Mutating a nanobody against peptide deformylase

The target is peptide deformylase from a Candidatus Parcubacteria bacterium: MSILPIIEKGNPILDSVANAVKIEEIIKPRIQKIITDMQETLAAIDDGVGLAAPQVNIPLQIFIVSKRVLKGKDKVLDKDIVCINPKIVKFSKTKKWLDGEGCLSVRWFYGRVLRSINVTMEYYDEFGQKTSRGAGGLLAHIFQHECDHLEGELFIDKAVDIEYIEPEIVKHTNE

The starting binder is a nanobody, numbered sequentially along its chain: EVQLVESGGGVVQPGGSLRLSCVASRIIYDFYRMAWYRQTPGNQRDWLATITLFGGTYYADSVKGRFTVSRDNAKNTVYLQMNSLRPEDTALYYCRDMFESYWGQGTLVTVSS

The predicted pose of the binder on its target:
């Protein structure tokens, strides 16, 4: 089983800056296994759009975006976006308050966060190739959210109008 | 900029069913969370159900098993199927776009004999 436990707010790794991945290590078994385990973890979550390595107790600059959120020509590729050592190099001047932002590490809390409507992000893919990508809409939102995780920032620490919406869910059985 | 219009409310006897619709005035981003709430006089809006980006659904304990949320993206519509209705389900029902914070104006459901 390669489903990784998702750690919750309060765990110090979520508040720490993640370590860069050495580029030559990307294609090696350790990093490739981390990527695969993260992909399987995210795919098992019905409402998960993205996942950063610190959320699974791995202090590396890696996040993934589920292929399920992709549209247009990106959807044709039919694969997750794997982002290693990502850096947003351009933020649009136009920003929007986006409601209902949530996080797998801060379950069932949602808030409003001010974010750029478009970004350009540079990163390395799962093959170690450097890539530059523009994004708008939901993808731009996800890129900014996931990059925050790699800097040790959680959305809830900057959100306003926070709302707790707990569904009927499987209870934790700590006993 | 976006308007959400709920419809399908009405008067129904206990044990009956209704299907509510929430139609958007323009294409809602297909990957949004869409939610249903209800409000009784003098109370805050209560969350009932959410349909997620990938079609996953979540329900408040009070309606789980009786209500079903669904969506038809071709029609820009989210539905709430309400079965086994009870008098305490009487309320004004709202839909909400949880990405850009749009609310509908509500549709009234009355469950009475």
């Amino acid at each position: 089983m390669s489903i990784l436990p998702i750690i919750e707010k309060g765990n110090p790794i979520l508040d720490s800056v993640a370590n860069a991945v050495k580029i030559e290590e990307i294609i090696k078994p350790r990093i490739q296994k981390i990527i695969t385990d993260m992909q399987e973890t995210l795919a098992a979550i019905d409402d998960g759009v993205g996942l950063a390595a610190p959320q699974v107790n791995i202090p590396l600059q890696i996040f993934i975006v589920s292929k399920r959120v992709l549209k247009g020509k990106d959807k044709v590729l039919d694969k997750d976006i794997v982002c290693i050592n990502p850096k947003i190099v351009k933020f649009s001047k136009t920003k929007k308050w986006l409601d209902g932002e949530g996080c797998l590490s801060v379950r069932w809390f949602y808030g409003r966060v001010l974010r750029s409507i478009n970004v350009t992000m540079e990163y390395y893919d799962e093959f170690g190739q450097k890539t530059s990508r523009g994004a708008g809409g939901l993808l731009a939102h996800i890129f900014q959210h996931e990059c925050d995780h790699l800097e040790g920032e959680l959305f809830i620490d900057k959100a306003v109008d926070i709302e707790y919406i707990e569904p009927e869910i499987v209870k934790h059985t700590n006993e | 900029e976006v308007q959400l219009v709920e419809s399908g409310g009405g008067v129904v006897q206990p044990g009956g069913s209704l299907r509510l619709s929430c139609v958007a005035s323009r294409i809602i981003y297909d990957f949004y969370r869409m939610a249903w709430y209800r409000q009784t006089p003098g109370n805050q809006r209560d969350w009932l159900a959410t349909i997620t980006l990938f079609g996953g659904t979540y329900y408040a304990d009070s309606v789980k098993g009786r209500f079903t949320v669904s969506r038809d993206n071709a029609k820009n519509t989210v539905y709430l199927q309400m079965n086994s209705l009870r008098p305490e389900d009487t309320a004004l029902y709202y839909c909400r776009d949880m990405f850009e914070s749009y609310w509908g104006q509500g549709t009234l459901v009355t469950v009475s004999s």

All structures and binding effects described here are computed, and only experiments could confirm them.

The first candidate carries L53F/M98I, in the binder's CDR2 and CDR3. The starting design has no reliable placement on the target, so neither original residue has known partners. Predicted binding is reduced. The candidate cannot be placed reliably either, which leaves no contacts to explain the difference, and the starting sequence remains the working design.

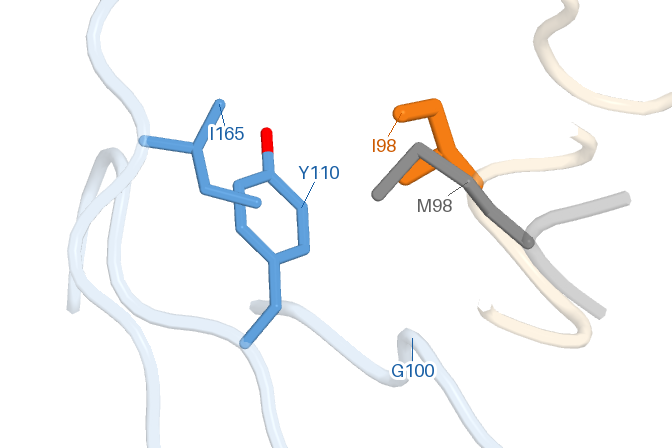
M98I near target G100, Y110 and I165, with the old side chain in gray, the new one in orange and target residues in blue. Throughout, dashed lines are the polar contacts of just the one model drawn; the description keeps to bonds found in a majority of the models.

F54I/G56S/Y58K exchanges two aromatic residues and a glycine in CDR2, again with no established contacts. Predicted binding is weaker. The binding mode is still uncertain and offers no explanation, and the mutations are dropped.

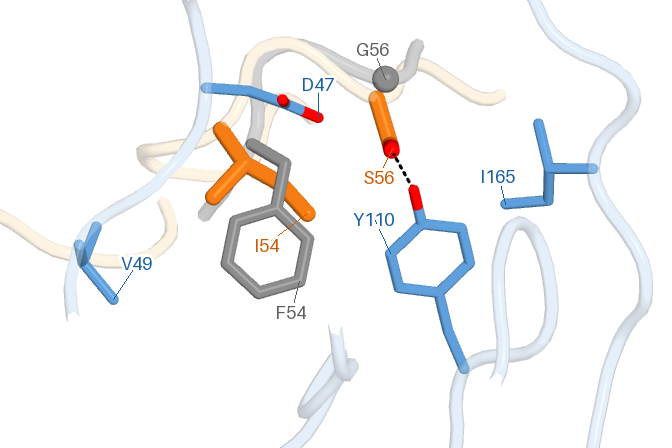
F54I and G56S near target D47, V49, Y110 and I165, with the old binder laid onto the new pose.

Y32F/Y59F/S101G removes a hydroxyl-bearing group from each CDR, at positions whose partners are unknown. Predicted binding is improved, and a well-defined complex emerges. Binder F32 rests against target V49 and L138, while F59 grazes target P167 and E168 and G101 lies at the edge of target D99. Valine and leucine offer a hydroxyl no hydrogen bond, so phenylalanine plausibly suits that spot better than tyrosine, although the gain belongs to the mutations as a group. This becomes the working design.

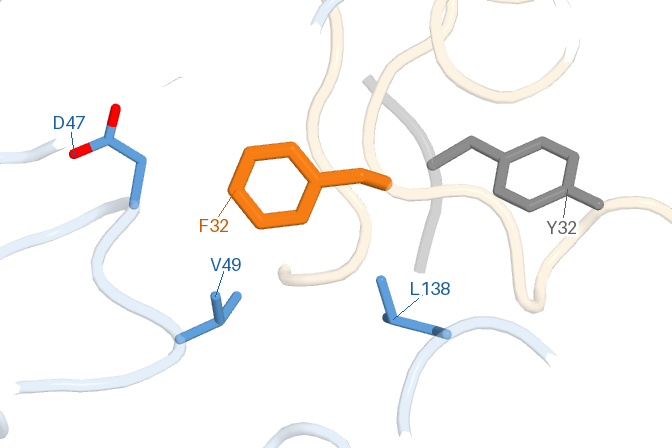
Y32F with target D47, V49 and L138.

The next candidate is Y29E/G56T. In CDR1, Y29 lies against target K71, and in CDR2, G56 makes no lasting contact. The result is stronger predicted binding. E29 only brushes K71, but T56 now sits against target D46 and hydrogen-bonds to its backbone. A small polar side chain anchoring an exposed loop is a likely source of the gain, and glutamate may also be comfortable near the positive lysine. Both mutations are carried forward.

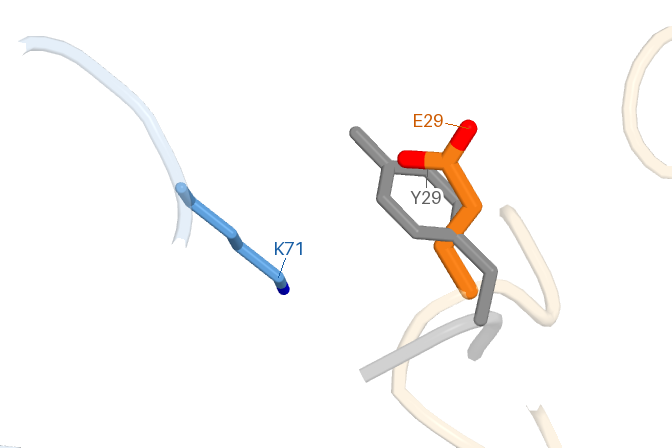
Y29E with target K71.

F32K/F54W/M98V alters a nonpolar contact in each CDR. F32 touches target L138, F54 nestles among target D47, V49, R68 and V69, and M98 lies against target G100 and Y110. Predicted binding is greatly reduced, and the complex is no longer well defined. A charged lysine beside leucine could be costly, and valine may be too short to replace methionine, but this candidate cannot separate the effects of its mutations. It is discarded.

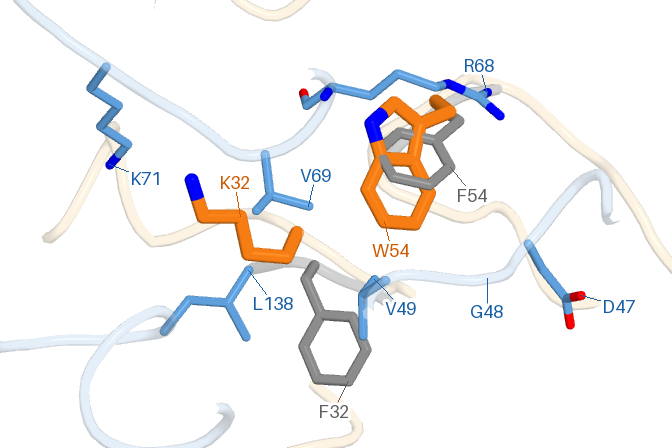
F54W and F32K near target D47, V49, R68, V69 and L138, with the candidate laid onto the earlier design's pose.

L53F/F59K changes CDR2 on both sides of F54. L53 has only glancing contact with target V69 and L138, and the backbone of F59 now hydrogen-bonds to that of target E168. Predicted binding is much weaker, with no dependable placement. Lysine could in principle make the same backbone bond, so the loss may reflect the missing ring at 59 or crowding at 53. The working design stays as it is.

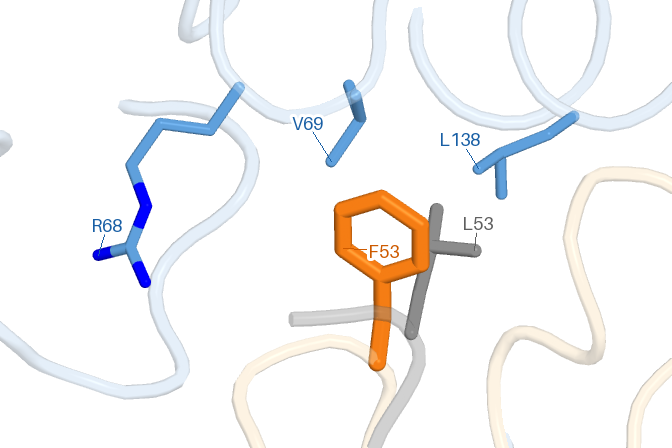
L53F with target R68, V69 and L138.

In E29D/R96Q/M98F, the residues replaced are E29, at the fringe of target K71, and two in CDR3: R96, which forms salt bridges with target D99 and E163, and M98, against G100 and Y110. Predicted binding falls sharply, and the model cannot settle on a complex. Neutral glutamine cannot balance the acidic pair, and a rigid ring may fit poorly where flexible methionine lay. Either could contribute, and none of the mutations is kept.

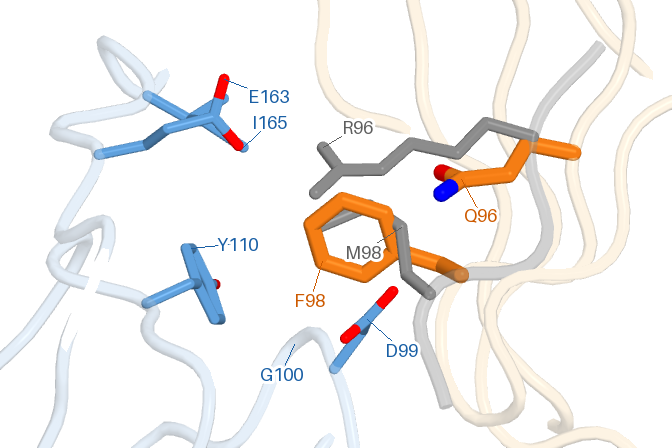
M98F and R96Q with target D99, G100, Y110, E163 and I165.

L53Y/F54Y/T56K returns to CDR2, where L53 skims target V69 and L138, F54 fills the patch around V49, and T56 bonds to the backbone of D46. This candidate has far weaker predicted binding and an uncertain placement, so it is set aside. It brings hydroxyls toward valines and removes the short threonine anchor, both plausible costs. Every candidate with a ring at 53 has fared worse, though always alongside other mutations.

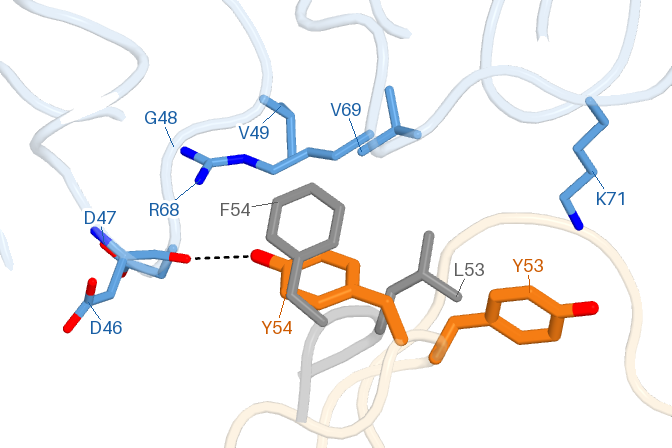
F54Y and L53Y with target D46, D47, V49, R68 and V69.

R33K/T56Y/F99Y comes next. R33, in CDR1, hydrogen-bonds to the backbone of target G100 and lies against Y110, while T56 holds D46. F99, in CDR3, touches target L98, L138 and H141 and pairs its backbone with that of target D99. Predicted binding is reduced, though the complex stays defined. K33 bonds to Y110 instead of G100, and Y56 touches D46 without the hydrogen bond. Y99 keeps the old contacts and adds a bond to the backbone of L138, and binder T52 settles against D47. However, binder Y58 loses its bond to D47, D61 leaves E168 and M98 leaves Y110. The losses appear to outweigh the additions, and the candidate is dropped.

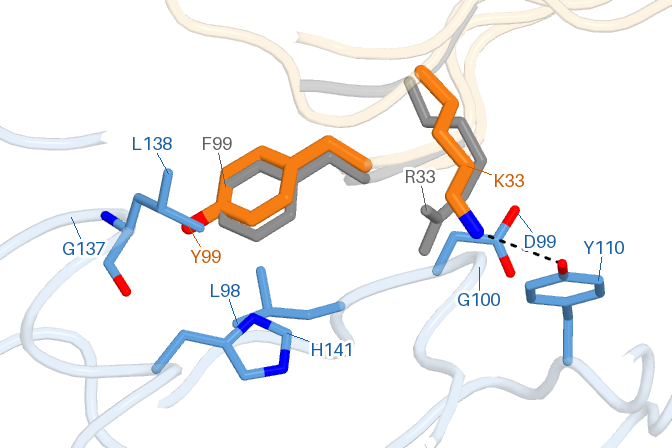
F99Y and R33K with target L98, D99, G100, Y110, L138 and H141.

R33I changes only the arginine that engages target G100 and Y110. Predicted binding is greatly reduced, and no reliable complex remains. Here the cost can be assigned to one position. Isoleucine is short and its side chain cannot donate a hydrogen bond, so arginine's reach and polar tip probably both matter. R33 is retained.

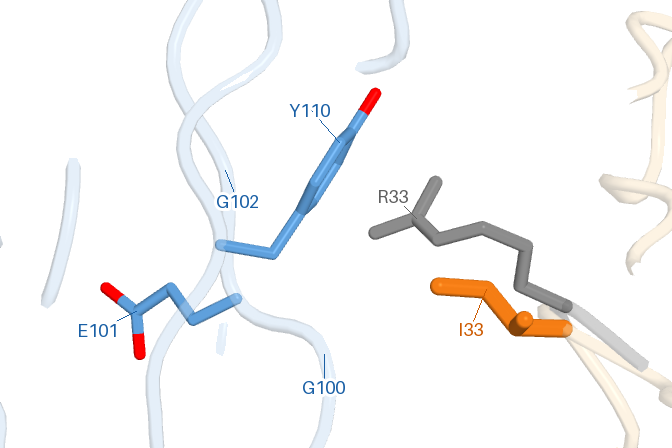
R33I with target G100, E101, G102 and Y110.

R33Y/F54L replaces the same arginine, together with the ring that lies among target D47, V49, R68 and V69. Again predicted binding is much weaker and the placement unresolved. Tyrosine can donate a hydrogen bond but lacks arginine's charge and flexibility, while leucine offers less surface than phenylalanine. Losing R33 may be explanation enough, and neither mutation is kept.

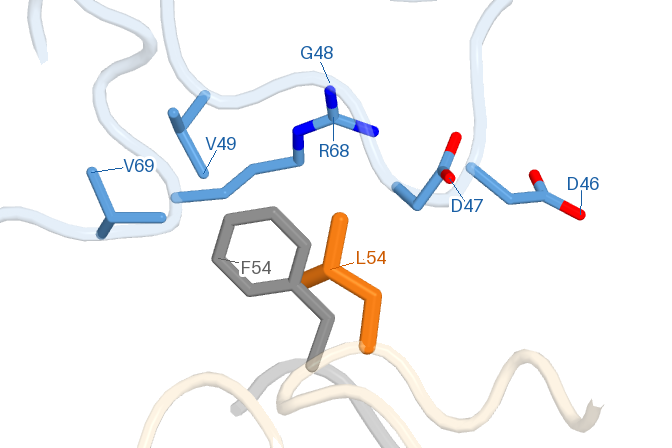
F54L with target D46, D47, V49, R68 and V69.

F32R/T52H acts on F32, against target L138, and on T52 in CDR2, which just reaches target D47. Predicted binding drops steeply, and the candidate, which has no settled binding mode, is discarded. As with lysine earlier, a positive charge at 32 seems ill suited to a leucine neighbor, although the histidine's share is unknown.

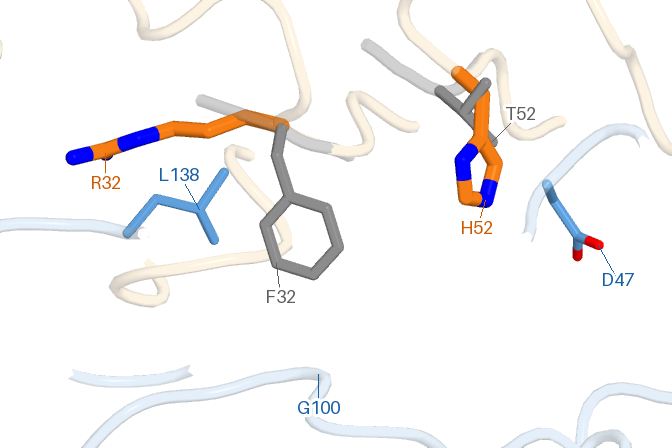
T52H and F32R with target D47, G100 and L138.

R96F replaces only the arginine that bridges target D99 and E163. Predicted binding is weaker. F96 leans on D99, but both salt bridges are gone. Binder M98 gains a backbone bond with target G100, while W47 loses contact with P167, D61 parts from E168 and T56 loses its bond to D46. A ring seems a poor substitute for a positive charge at this acidic site, and the effects reach well beyond it. The working design keeps R96.

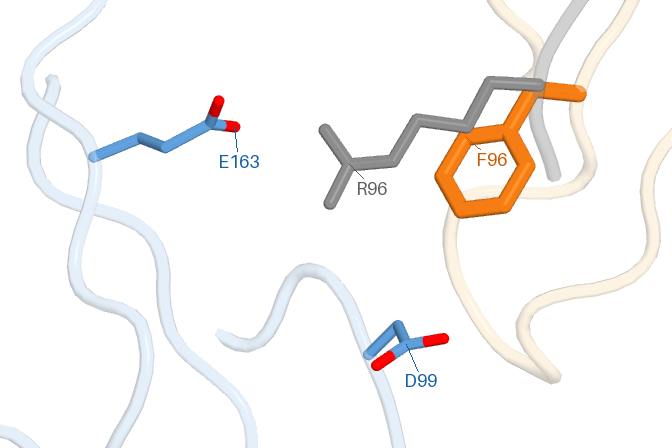
R96F with target D99 and E163.

F54W, this time alone, enlarges the ring among target D47, V49, R68 and V69. Predicted binding is improved. W54 preserves those contacts and adds a hydrogen bond to the backbone of D46, although a salt bridge between binder K64 and target E168 is lost. The indole probably helps by combining a broad nonpolar face with an NH donor. This suggests that F32K/F54W/M98V suffered from its other mutations. W54 joins the working design.

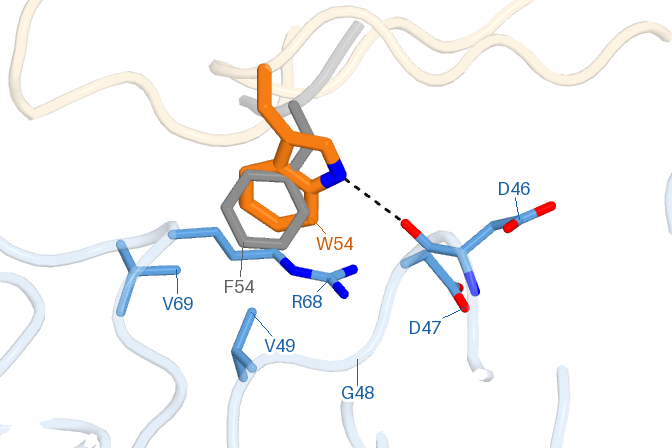
F54W with target D46, D47, V49, R68 and V69.

Y58L/F59H/D97M spans CDR2 and CDR3. Y58 hydrogen-bonds to target D47 and lies against D47, W108, P167 and I169. F59 shares a backbone bond with E168, and D97 grazes target D99. Predicted binding is greatly reduced. L58 retains only W108 and P167, H59 keeps the backbone bond, and M97 finds no stable partner. The salt bridge from binder E100 to target K96 also disappears. Losing tyrosine's hydroxyl and broad ring is a likely contributor, though not an isolated one, and the candidate is set aside.

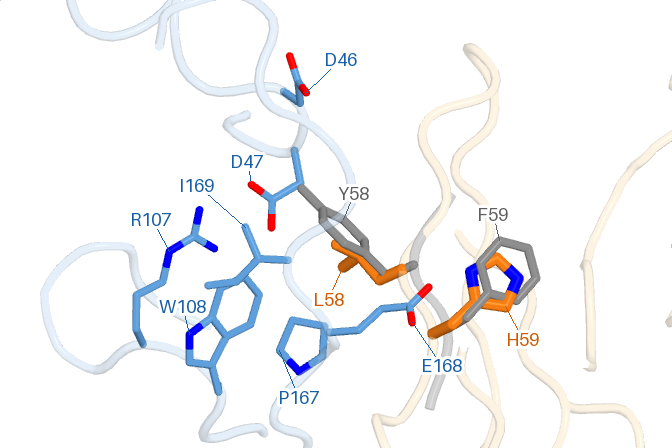
Y58L and F59H with target D47, W108, P167, E168 and I169.

T52Y/F59W/F99L enlarges two side chains and shrinks another. T52 lightly touches target D47, and F59 holds the backbone of E168. F99 pairs its backbone with D99 while contacting L98, G137, L138 and H141. Predicted binding is stronger. Y52 rests against D47, and W59 adds close contact with E168 to its backbone bond. L99 keeps the pairing with D99 but otherwise touches only L138. In the framework, D61 gains contact with target K171 and a hydrogen bond to H172, and K64 regains its salt bridge with E168. The larger rings may seat CDR2 and the adjoining framework more snugly, while leucine may be helpful or merely tolerated. All three mutations are kept.

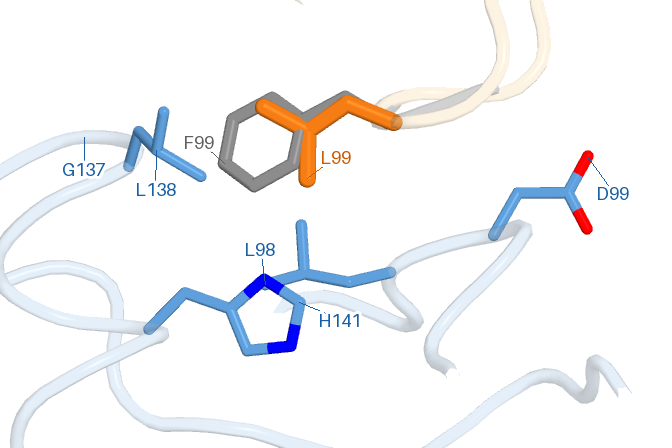
F99L with target L98, D99, G137, L138 and H141.

The best design overall carries Y29E/Y32F/T52Y/F54W/G56T/Y59W/F99L/S101G. It has a well-defined modelled interface and far stronger predicted binding than the start.

Its sequence is: EVQLVESGGGVVQPGGSLRLSCVASRIIEDFFRMAWYRQTPGNQRDWLATIYLWGTTYWADSVKGRFTVSRDNAKNTVYLQMNSLRPEDTALYYCRDMLEGYWGQGTLVTVSS

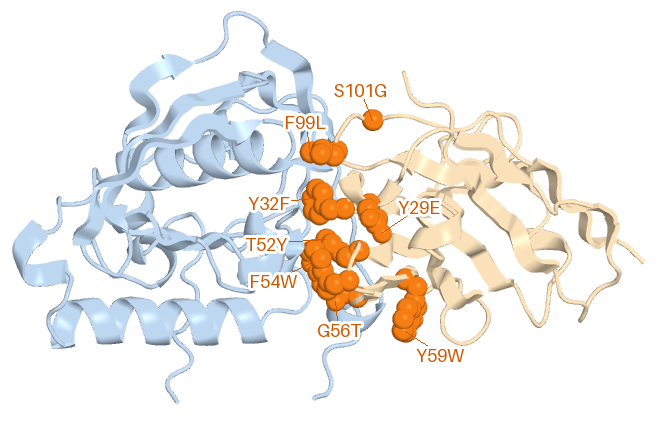
The whole final complex, with the target in pale blue, the binder in pale orange and side chains that differ from the start as orange spheres.

The predictions favor a binder that covers the target's nonpolar patches while hydrogen-bonding to its exposed backbone. Around the D46–V49 loop, they favor tryptophan at binder position 54, a short polar threonine at 56 and tyrosines at 52 and 58. Target V49 and L138 suit a nonpolar ring at 32, with leucine sufficient at 99, whose backbone pairs with target D99. The strand from K96 to G100 calls for charged partners: binder R33 reaching G100, R96 bridging D99 and the nearby E163, and E100 meeting K96. Toward the target's C terminus, binder W59 and framework residues Y37, W47, D61 and K64 extend the interface from E163 to H172.

The clearest things to avoid, on these predictions, are nonpolar replacements for R33 and R96, each unfavorable on its own. Positive charge at 32, rings at 53, long side chains at 56 and replacements for Y58 or M98 also accompany weaker predicted binding, but were tried only in combination. F54W shows why that distinction matters, since a favorable mutation can be hidden by the others made with it.